# Substitutions in an antibody against prostaglandin E synthase 3

Target, prostaglandin E synthase 3 (residues unprefixed): MQPASAKWYDRRDYVFIEFCVEDSKDVNVNFEKLTFSCLRGSDNFKHLNEIDLFHCIDSNDCKHKRTDRSIFCCLRKGESGQSWPRLTKERAKLNWLSVDFNNWKDWEDDSDEDMSNFDHFSEDSQNSDDEKMPDLE

Starting Fv (heavy chain H:, light chain L:, each numbered sequentially): VH: QVQLVQSGAEVKKPGSSVKVSCKASGYTILYHITEWVRQAPGQGLEWMGIILLLVDATDYNQRFKGRVTITADESTSTAYMELSSLRSEDTAVYYCARNSSSPGNADPLWGQGTLVTVSS VL: DIVMTQTPLSLSVTPGQPASISCRSSQSLVNSKGNTLLHWYLQKPGQSPQLLIYEASNRFSGVPDRFSGSGSGTDFTLKISRVEAEDVGVYYCMQRLETQATFGQGTKLEIK

Structure prediction before any mutation:
């Protein structure tokens, strides 16, 4: 098993992570200890990411959504307005993890747009692998 | 009053390095993406790299094969682009920019450009 | 690298006439959120580039409404309904689907 490639960005109330796996199957996200696992659609290769987060999250208020290209995770920060200088507690470089520059904004622009995509689907998807999740808008 | 001011033109010999500065006035670079783009004489635009100082993240155009290094200094609100092992084809105007492709809560902003001439 | 191909590379237009510039990408520019990450810039003579159109069809603030963008997937068009003397310069399309942006070759617009 190897970690899937992932990108992240920081917001005032949330941290967002995209796991870049096409046509994923058997997606499992555990927000109590951030773990991600799935099967890659092309060859059923198993991915596992274990992430020791920089700051606390409210694991009961986190969501994920699967699309044909990726799995998006929205992590509710335990403390709003607290800046995350990195995703992980350890400072080590991770070859599979990068910053999502395209989605990076300052916090005055912390809009509901990214959350609205999760709210459309979110009530059924916590801690479950849901093959029928709609594509992210 | 919000602007990016770049260092002046430079003439360099092949094999040397150049470091171009980009000072942000009227805002701090800590929270904003800064990018570097170059333009050879009579040619199009070529993206060089990007920095987000808040999370100490950089990414580079692979065609430079590690010749480019982008840094920033929060205390002076200044970004830097260093290009090493200069060749004549590196003769270009070098631009820094903030939010060049998508307006967020801060509008796109471009520096005035810095001409770097590489000649023997 | 995502290759961006512009046509024509040069365009000479009588003032008041329309102009159209095409941009084609080597792959779809639609991201996983459904946004199309294709942008248009104008570089006027002696100036830095300036944003005209973002995300294929959205006019940036202050850009005259004679400029419009359209297209989807891999084929995009910038239109100027009535060319004015101030529109002279080089027009570039640019993709930002990947962090490493790539530009089209540029289209030089001149007044006839």
């Amino acid at each position: 098993m190897q970690p899937a490639s992932a990108k992240w960005y920081d917001r005032r109330d949330y941290v967002f992570i995209e796991f870049c796996v096409e046509d994923s199957k058997d997606v499992n996200v555990n927000f109590e200890k951030l773990t991600f696992s799935c099967l890659r659609g092309s060859d059923n290769f198993k991915h596992l990411n274990e992430i020791d987060l920089f700051h606390c999250i409210d694991s009961n208020d986190c969501k994920h959504k699967r699309t044909d290209r990726s799995i998006f995770c929205c992590l509710r920060k335990g403390e709003s307005g607290q800046s995350w200088p990195r995703l992980t507690k350890e400072r080590a470089k991770l070859n599979w993890l990068s910053v999502d520059f395209n989605n990076w904004k300052d916090w005055e622009d912390d809009s509901d747009e990214d959350m609205s995509n999760f709210d459309h689907f979110s009530e059924d998807s916590q801690n479950s692998d849901d093959e029928k999740m709609p594509d992210l808008e | 009053q919000v602007q990016l001011v770049q260092s002046g033109a430079e003439v360099k010999k092949p094999g040397s390095s150049v470091k171009v500065s980009c000072k942000a006035s009227g805002y701090t670079i800590l929270y904003h993406i800064t990018e570097w783009v170059r333009q050879a004489p009579g040619q199009g635009l070529e993206w060089m790299g990007i920095i987000l100082l808040l999370v100490d993240a950089t990414d580079y155009n692979q065609r430079f094969k590690g010749r480019v290094t982008i840094t920033a200094d929060e205390s002076t609100s200044t970004a830097y682009m260093e290009l090493s092992s200069l060749r004549s084809e590196d003769t270009a105007v070098y631009y820094c920019a903030r939010n060049s492709s998508s307006p967020g809560n801060a509008d796109p902003l471009w520096g005035q450009g810095t001409l770097v001439t590489v000649s023997s | 690298d995502i290759v961006m191909t512009q046509t024509p590379l040069s365009l000479s237009v009588t003032p008041g006439q329309p102009a159209s510039i095409s941009c084609r990408s080597s792959q779809s520019l639609v991201n996983s959120k459904g946004n199309t990450l294709l942008h248009w810039y104008l570089q006027k003579p002696g100036q830095s580039p300036q944003l005209l159109i973002y995300e294929a069809s959205n006019r940036f603030s202050g850009v005259p409404d004679r400029f419009s963008g359209s297209g989807s997937g891999t084929d995009f068009t910038l239109k100027i309904s009535r060319v004015e003397a101030e529109d002279v310069g080089v027009y570039y399309c640019m993709q930002r689907l990947e962090t490493q942006a790539t530009f089209g070759q540029g289209t030089k617009l001149e007044i006839k």

All structures and binding outcomes here are computational predictions, and none has been measured.

## 1. L:K33D

In CDR-L1, L:K33 hydrogen-bonds to Y9 and N103 and forms a salt bridge with D114. With L:K33D, the binder is expected to bind more tightly, so this becomes the parent, the design carried forward.

The aspartate only grazes N103, but the pose shifts and H:Y31 gains packing against D109 and D112, plus a hydrogen bond to D112. The benefit probably comes from that repositioning.

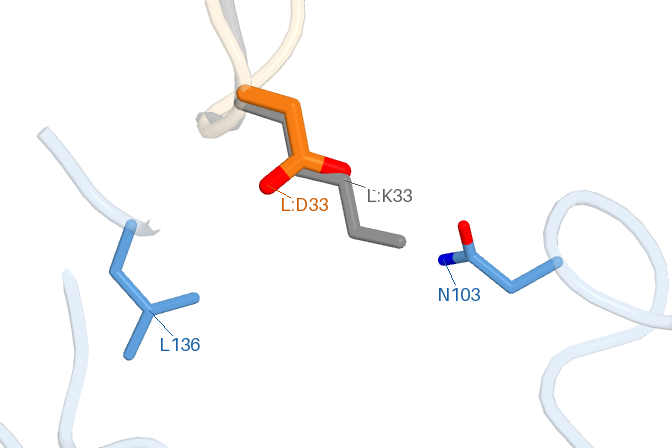
L:K33D near N103 and L136, with the old binder overlaid on the new pose (old side chain gray, new orange, target blue). In every panel, a dashed line is a polar contact in that particular model; the text follows the consensus of the predictions, so the two can differ.

## 2. H:L30K, L:D33K, L:R96L

H:L30 brushes D112 and L:D33 brushes N103, while L:R96 in CDR-L3 packs against N102 and makes a backbone hydrogen bond to it. Predicted binding is enhanced, making this the parent.

L:K33 recovers its bonds to Y9 and N103, L:L96 keeps the backbone bond, and H:K30 has no stable partner. The pose moves and H:Y31 loses its recent contacts. Since lysine's return reverses a favorable substitution, the other changes may be responsible, though the contacts don't show how.

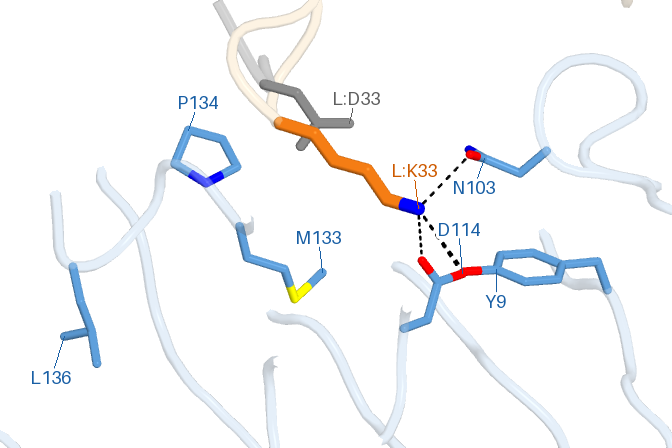
L:D33K with Y9, N103 and D114.

## 3. H:I33Y, L:G34Y, L:L96I

H:I33 in CDR-H1 rests against F101, L:G34 has no lasting contact, and L:L96 has its backbone bond to N102. Predicted binding is far down against the parent, which stays.

No reliable pose emerges. Tyrosine might crowd F101, or losing glycine might strain CDR-L1.

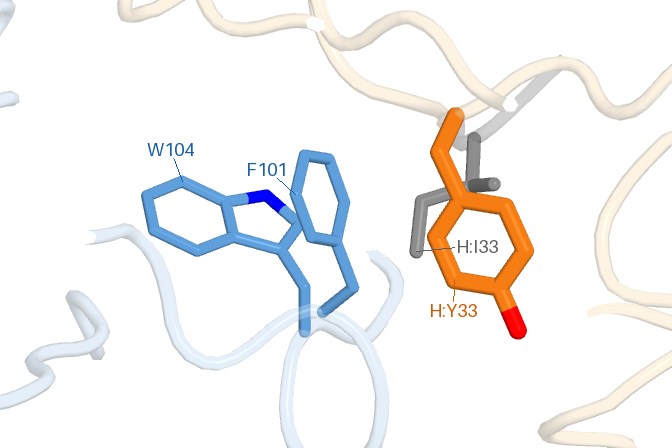
H:I33Y with F101 and W104.

## 4. H:N105Y, L:K33F

H:N105 in CDR-H3 hydrogen-bonds to the W104 backbone and lies against K105, while L:K33 bonds to Y9 and N103. For this variant, computed affinity declines, and it is dropped.

H:Y105 still meets K105, and L:F33 reaches F72, N117 and F121. Both positions lose their hydrogen bonds, which aromatic packing apparently fails to repay.

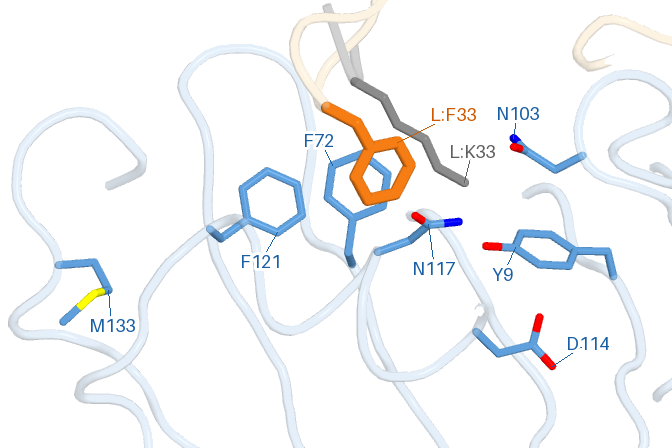
L:K33F with Y9, F72, N103, N117 and F121.

## 5. H:S102R, H:P103L

In CDR-H3, H:S102 only skims F101, N102 and W104, and H:P103 holds no contact. With these substitutions, the binder is expected to bind more tightly, and it becomes the parent.

In a shifted pose, H:R102 packs against F101 and N102 and hydrogen-bonds to N102. H:L103 takes over K105 from H:N105. Arginine offers a long stem for packing and a polar tip, while leucine can lie along lysine's aliphatic portion, so either or both may help.

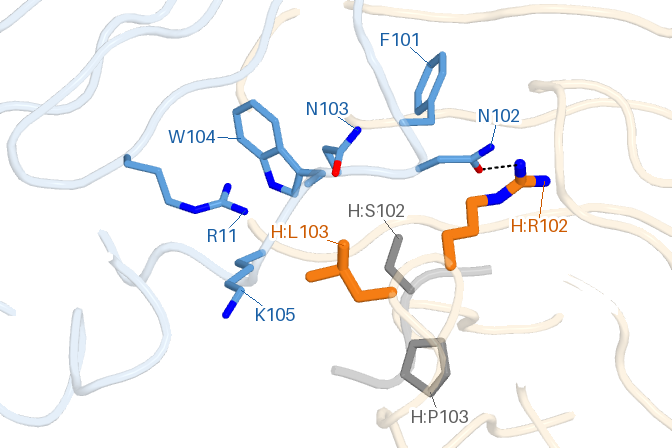
H:S102R and H:P103L with F101, N102, W104 and K105.

## 6. H:I51Y, H:L103D, L:L96Q

H:I51 grazes F101, H:L103 lies against K105, and L:L96 makes a backbone bond to N102. Following these substitutions, modelled binding is reduced, so the parent stands.

H:Y51 remains marginal, and H:D103 forms no salt bridge despite nearby R11 and K105. L:Q96 and L:E98 lack the parent's bonds to N102, and L:S32 leaves F72. Lost packing and a loosened CDR-L3 could both contribute.

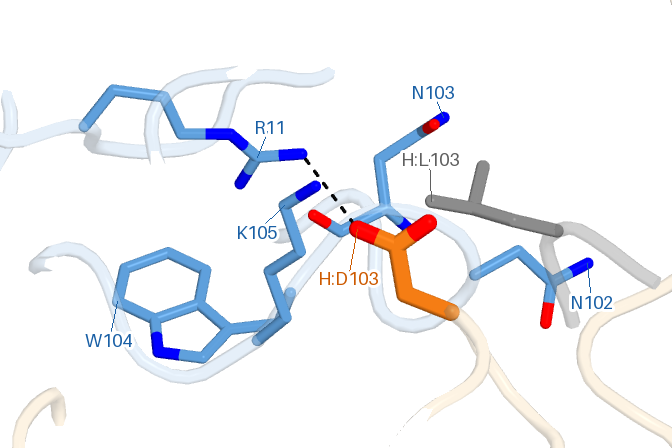
H:L103D with R11, N102, N103 and K105.

## 7. H:I33W, L:S32W

H:I33 contacts F101, and L:S32 contacts the strand residue F72. Predicted binding is sharply down against the parent, and neither substitution is kept.

L:W32 spreads over F72, N117, F118 and F121, but H:W33 loses F101 and merely brushes W104. L:K33 gains a salt bridge to D114 while approaching the like-charged R11. Extra light-chain packing seems a poor trade for a close fit at F101.

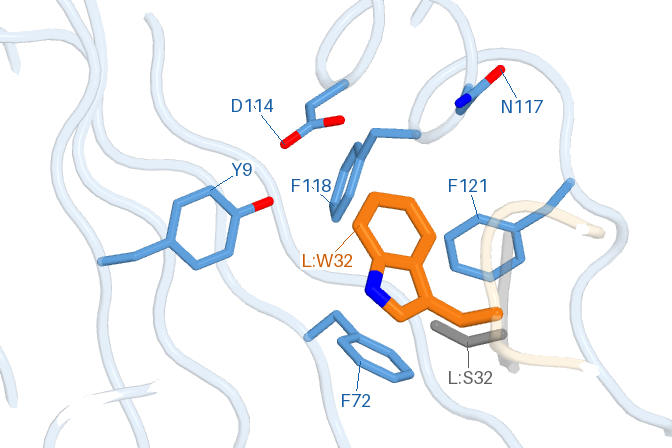
L:S32W with F72, N117, F118 and F121, the old binder overlaid on the new pose.

## 8. H:V55L, H:T58F, L:T99M

H:V55 in CDR-H2 nestles among W8, P85, V99 and W104. H:T58 skims F101, and L:T99 packs against it. Computed affinity declines, leaving the parent in place.

H:L55 loses W104, H:F58 adds little, and L:M99 retains F101. The pose shifts, and L:L97 and L:E98 lose their backbone bonds to N102, suggesting that added bulk displaces the binder.

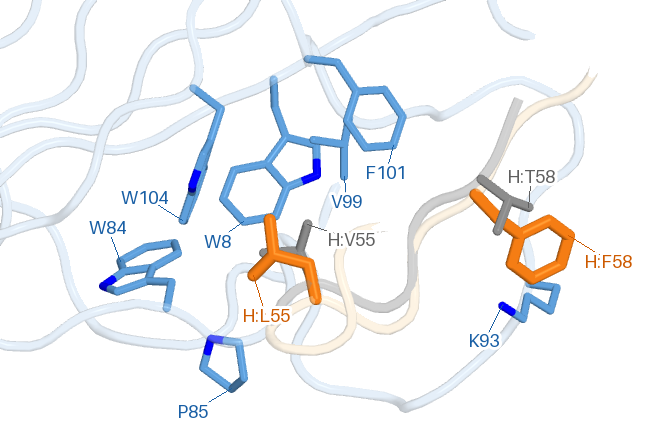
H:V55L and H:T58F with W8, P85, V99, F101 and W104, the old binder overlaid on the new pose.

## 9. H:I50L, H:A57L, H:T58M

In CDR-H2, H:I50 contacts F101, H:A57 contacts V99 and F101, and H:T58 sits at F101's fringe. This binder is expected to bind far less tightly and is discarded.

It cannot be placed with confidence. The replacements are all hydrophobic, so shape is a plausible problem, especially leucine in a space that held alanine.

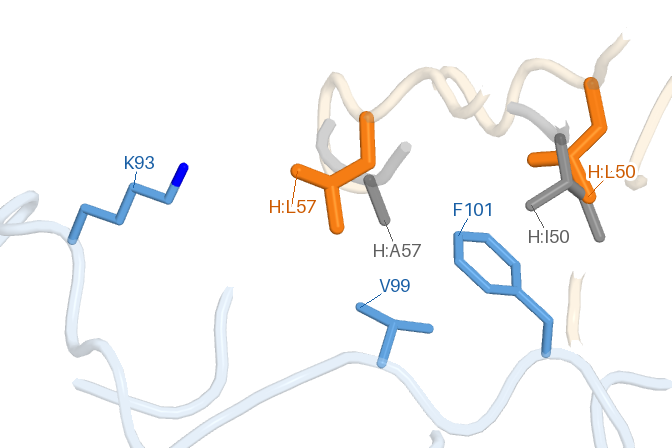
H:A57L and H:I50L with K93, V99 and F101.

## 10. H:H32Y, H:R102G

H:H32 packs against and hydrogen-bonds to D106, while H:R102 engages F101 and N102. Following these substitutions, predicted binding is greatly reduced, and the parent stays.

The pose changes, H:Y32 scarcely reaches D106, and H:G102 makes no stable contact. Releasing both parts of this target segment probably explains the large drop.

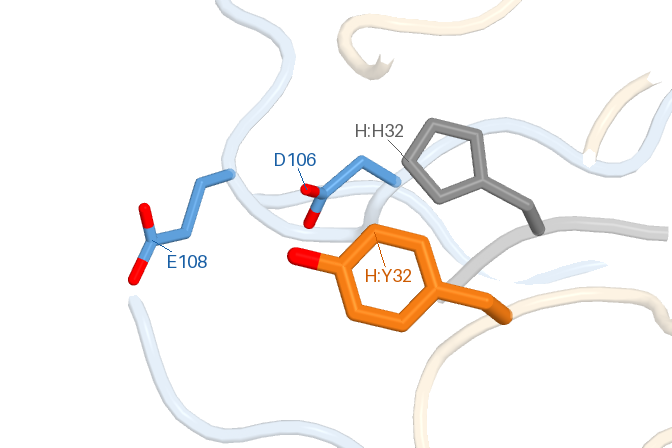
H:H32Y with D106 and E108.

## 11. L:L96T, L:E98L

Both original CDR-L3 residues make backbone hydrogen bonds to N102. Modelled binding is down against the parent, so the pair is set aside.

L:T96 keeps its bond and H:L103 gains contact with N102, but L:L98 loses its bond. Side chains may matter here by setting the loop's shape.

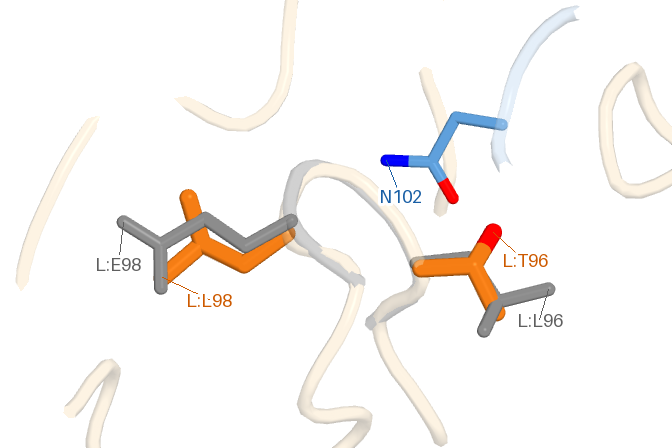
L:L96T and L:E98L with N102, the old binder overlaid on the new pose.

## 12. H:V55P, H:L103P, H:D107L

H:V55 contacts W8, P85, V99 and W104, H:L103 contacts K105, and H:D107 has no regular partner on the target. Predicted affinity declines, and the parent is retained.

H:P55 keeps valine's partners, but H:P103 loses K105 and H:R102 loses its N102 bond. The shifted pose adds packing on W104 and P85 and a backbone bond to D106, apparently too little to offset those CDR-H3 losses.

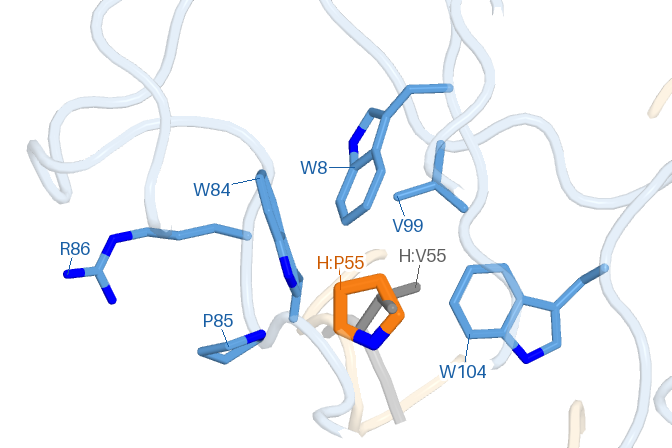
H:V55P with W8, P85, V99 and W104.

## 13. H:S100G, H:R102G

H:S100 lightly touches D106, and H:R102 holds F101 and N102. With both glycines, the binder is expected to bind less tightly and is not kept.

Neither glycine holds the target. As the pose moves, L:E98 loses its N102 bond, while H:Y31 bonds to D112, H:I33 meets W104 and H:L103 meets F101. These gains may cushion the loss of arginine.

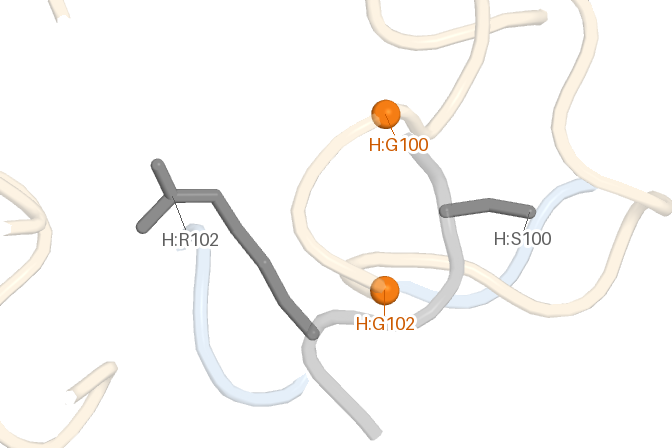
H:R102G and H:S100G, the old binder overlaid on the new pose, with no target residue near enough to draw.

## 14. H:V55A, H:R102S, H:L103I

H:V55 occupies the hydrophobic patch around W8, H:R102 engages F101 and N102, and H:L103 meets K105. Computed binding is strongly reduced, so the parent remains.

H:A55 retains only W104, H:S102 grazes N102, and H:I103 disengages. In the altered pose, L:L97 and L:E98 lose their N102 bonds. H:N105 picks up K105 and L:K33 pairs with D114, but the widespread losses likely dominate.

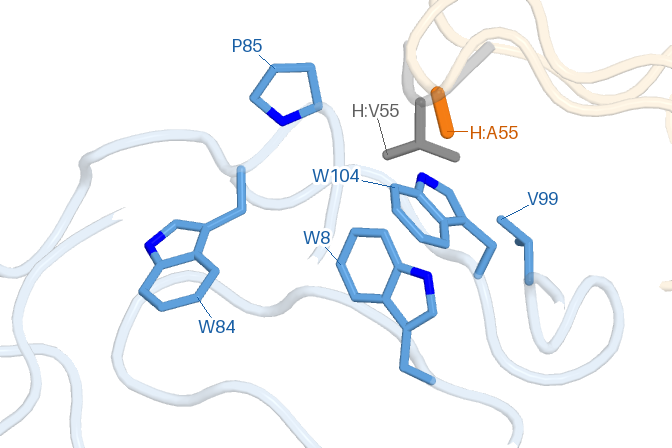
H:V55A with W8, P85, V99 and W104.

## 15. H:I50E, H:R102T

H:I50 and H:R102 both pack against F101, and the arginine also bonds to N102. Predicted binding is far down against the parent, and the variant is dropped.

There is no dependable pose to inspect. Burying a carboxylate beside phenylalanine could be costly, and threonine lacks arginine's reach.

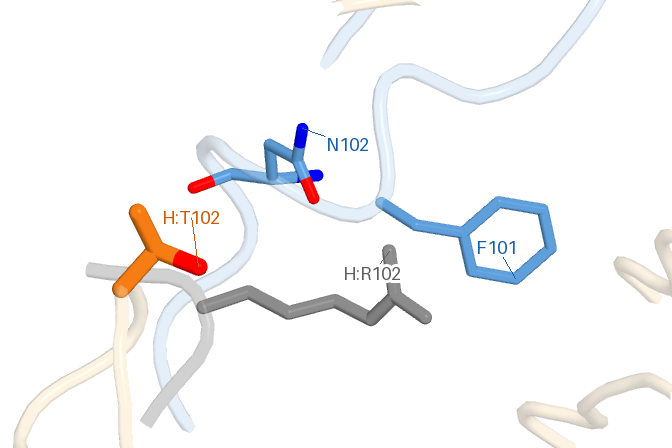
H:R102T with F101 and N102, the variant overlaid on the parent's pose.

## 16. H:I50R, L:S32Y, L:K33H

H:I50 contacts F101, L:S32 contacts F72, and L:K33 hydrogen-bonds to N103. For this variant, modelled affinity declines, and the parent stands.

H:R50 keeps F101 and bonds to N102, while H:R102 loses its own N102 bond. The pose shifts, with H:D59 replacing L:T99 against F101. L:Y32 and L:H33 move to F121 and N117, which may be less useful partners.

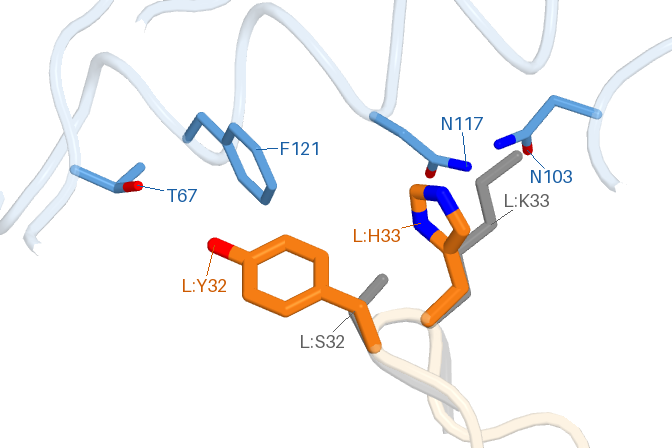
L:K33H and L:S32Y with N103, N117 and F121, the old binder overlaid on the new pose.

## The resulting design and what the target wants

The best design comes from trial 5 and is predicted to bind far better than the start, with a confidently modelled interface. It carries H:L30K, H:S102R, H:P103L and L:R96L.

Final sequence: VH: QVQLVQSGAEVKKPGSSVKVSCKASGYTIKYHITEWVRQAPGQGLEWMGIILLLVDATDYNQRFKGRVTITADESTSTAYMELSSLRSEDTAVYYCARNSSRLGNADPLWGQGTLVTVSS VL: DIVMTQTPLSLSVTPGQPASISCRSSQSLVNSKGNTLLHWYLQKPGQSPQLLIYEASNRFSGVPDRFSGSGSGTDFTLKISRVEAEDVGVYYCMQLLETQATFGQGTKLEIK

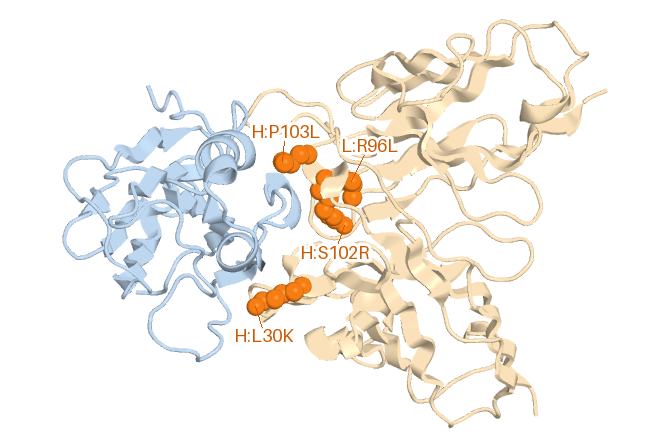
The final complex, with the target pale blue, the binder pale orange and side chains differing from the start as orange spheres.

The predictions favor compact hydrophobic residues around the helical F101 (H:I33, H:I50, H:L52, H:A57), with H:L54 against W104 and H:V55 among W8, P85, V99 and W104. At N102 they favor hydrogen bonds, from the long H:R102 side chain and through backbone contacts involving L:L96, L:L97 and L:E98. H:L103 supplies aliphatic packing against K105. Polar groups complete the site, with H:H32 bonding to D106, H:Y31 to D109 and L:K33 to N103, although that lysine is dispensable in trial 1.

The predictions disfavor variants with aromatics at H:I33 or L:S32, charge at H:I50, extra bulk in CDR-H2, or short replacements for H:R102. Those substitutions all come in combinations, so their individual costs remain inferred. Overall, preserving the fit around F101 and N102 is favored over reaching for N117 and F121.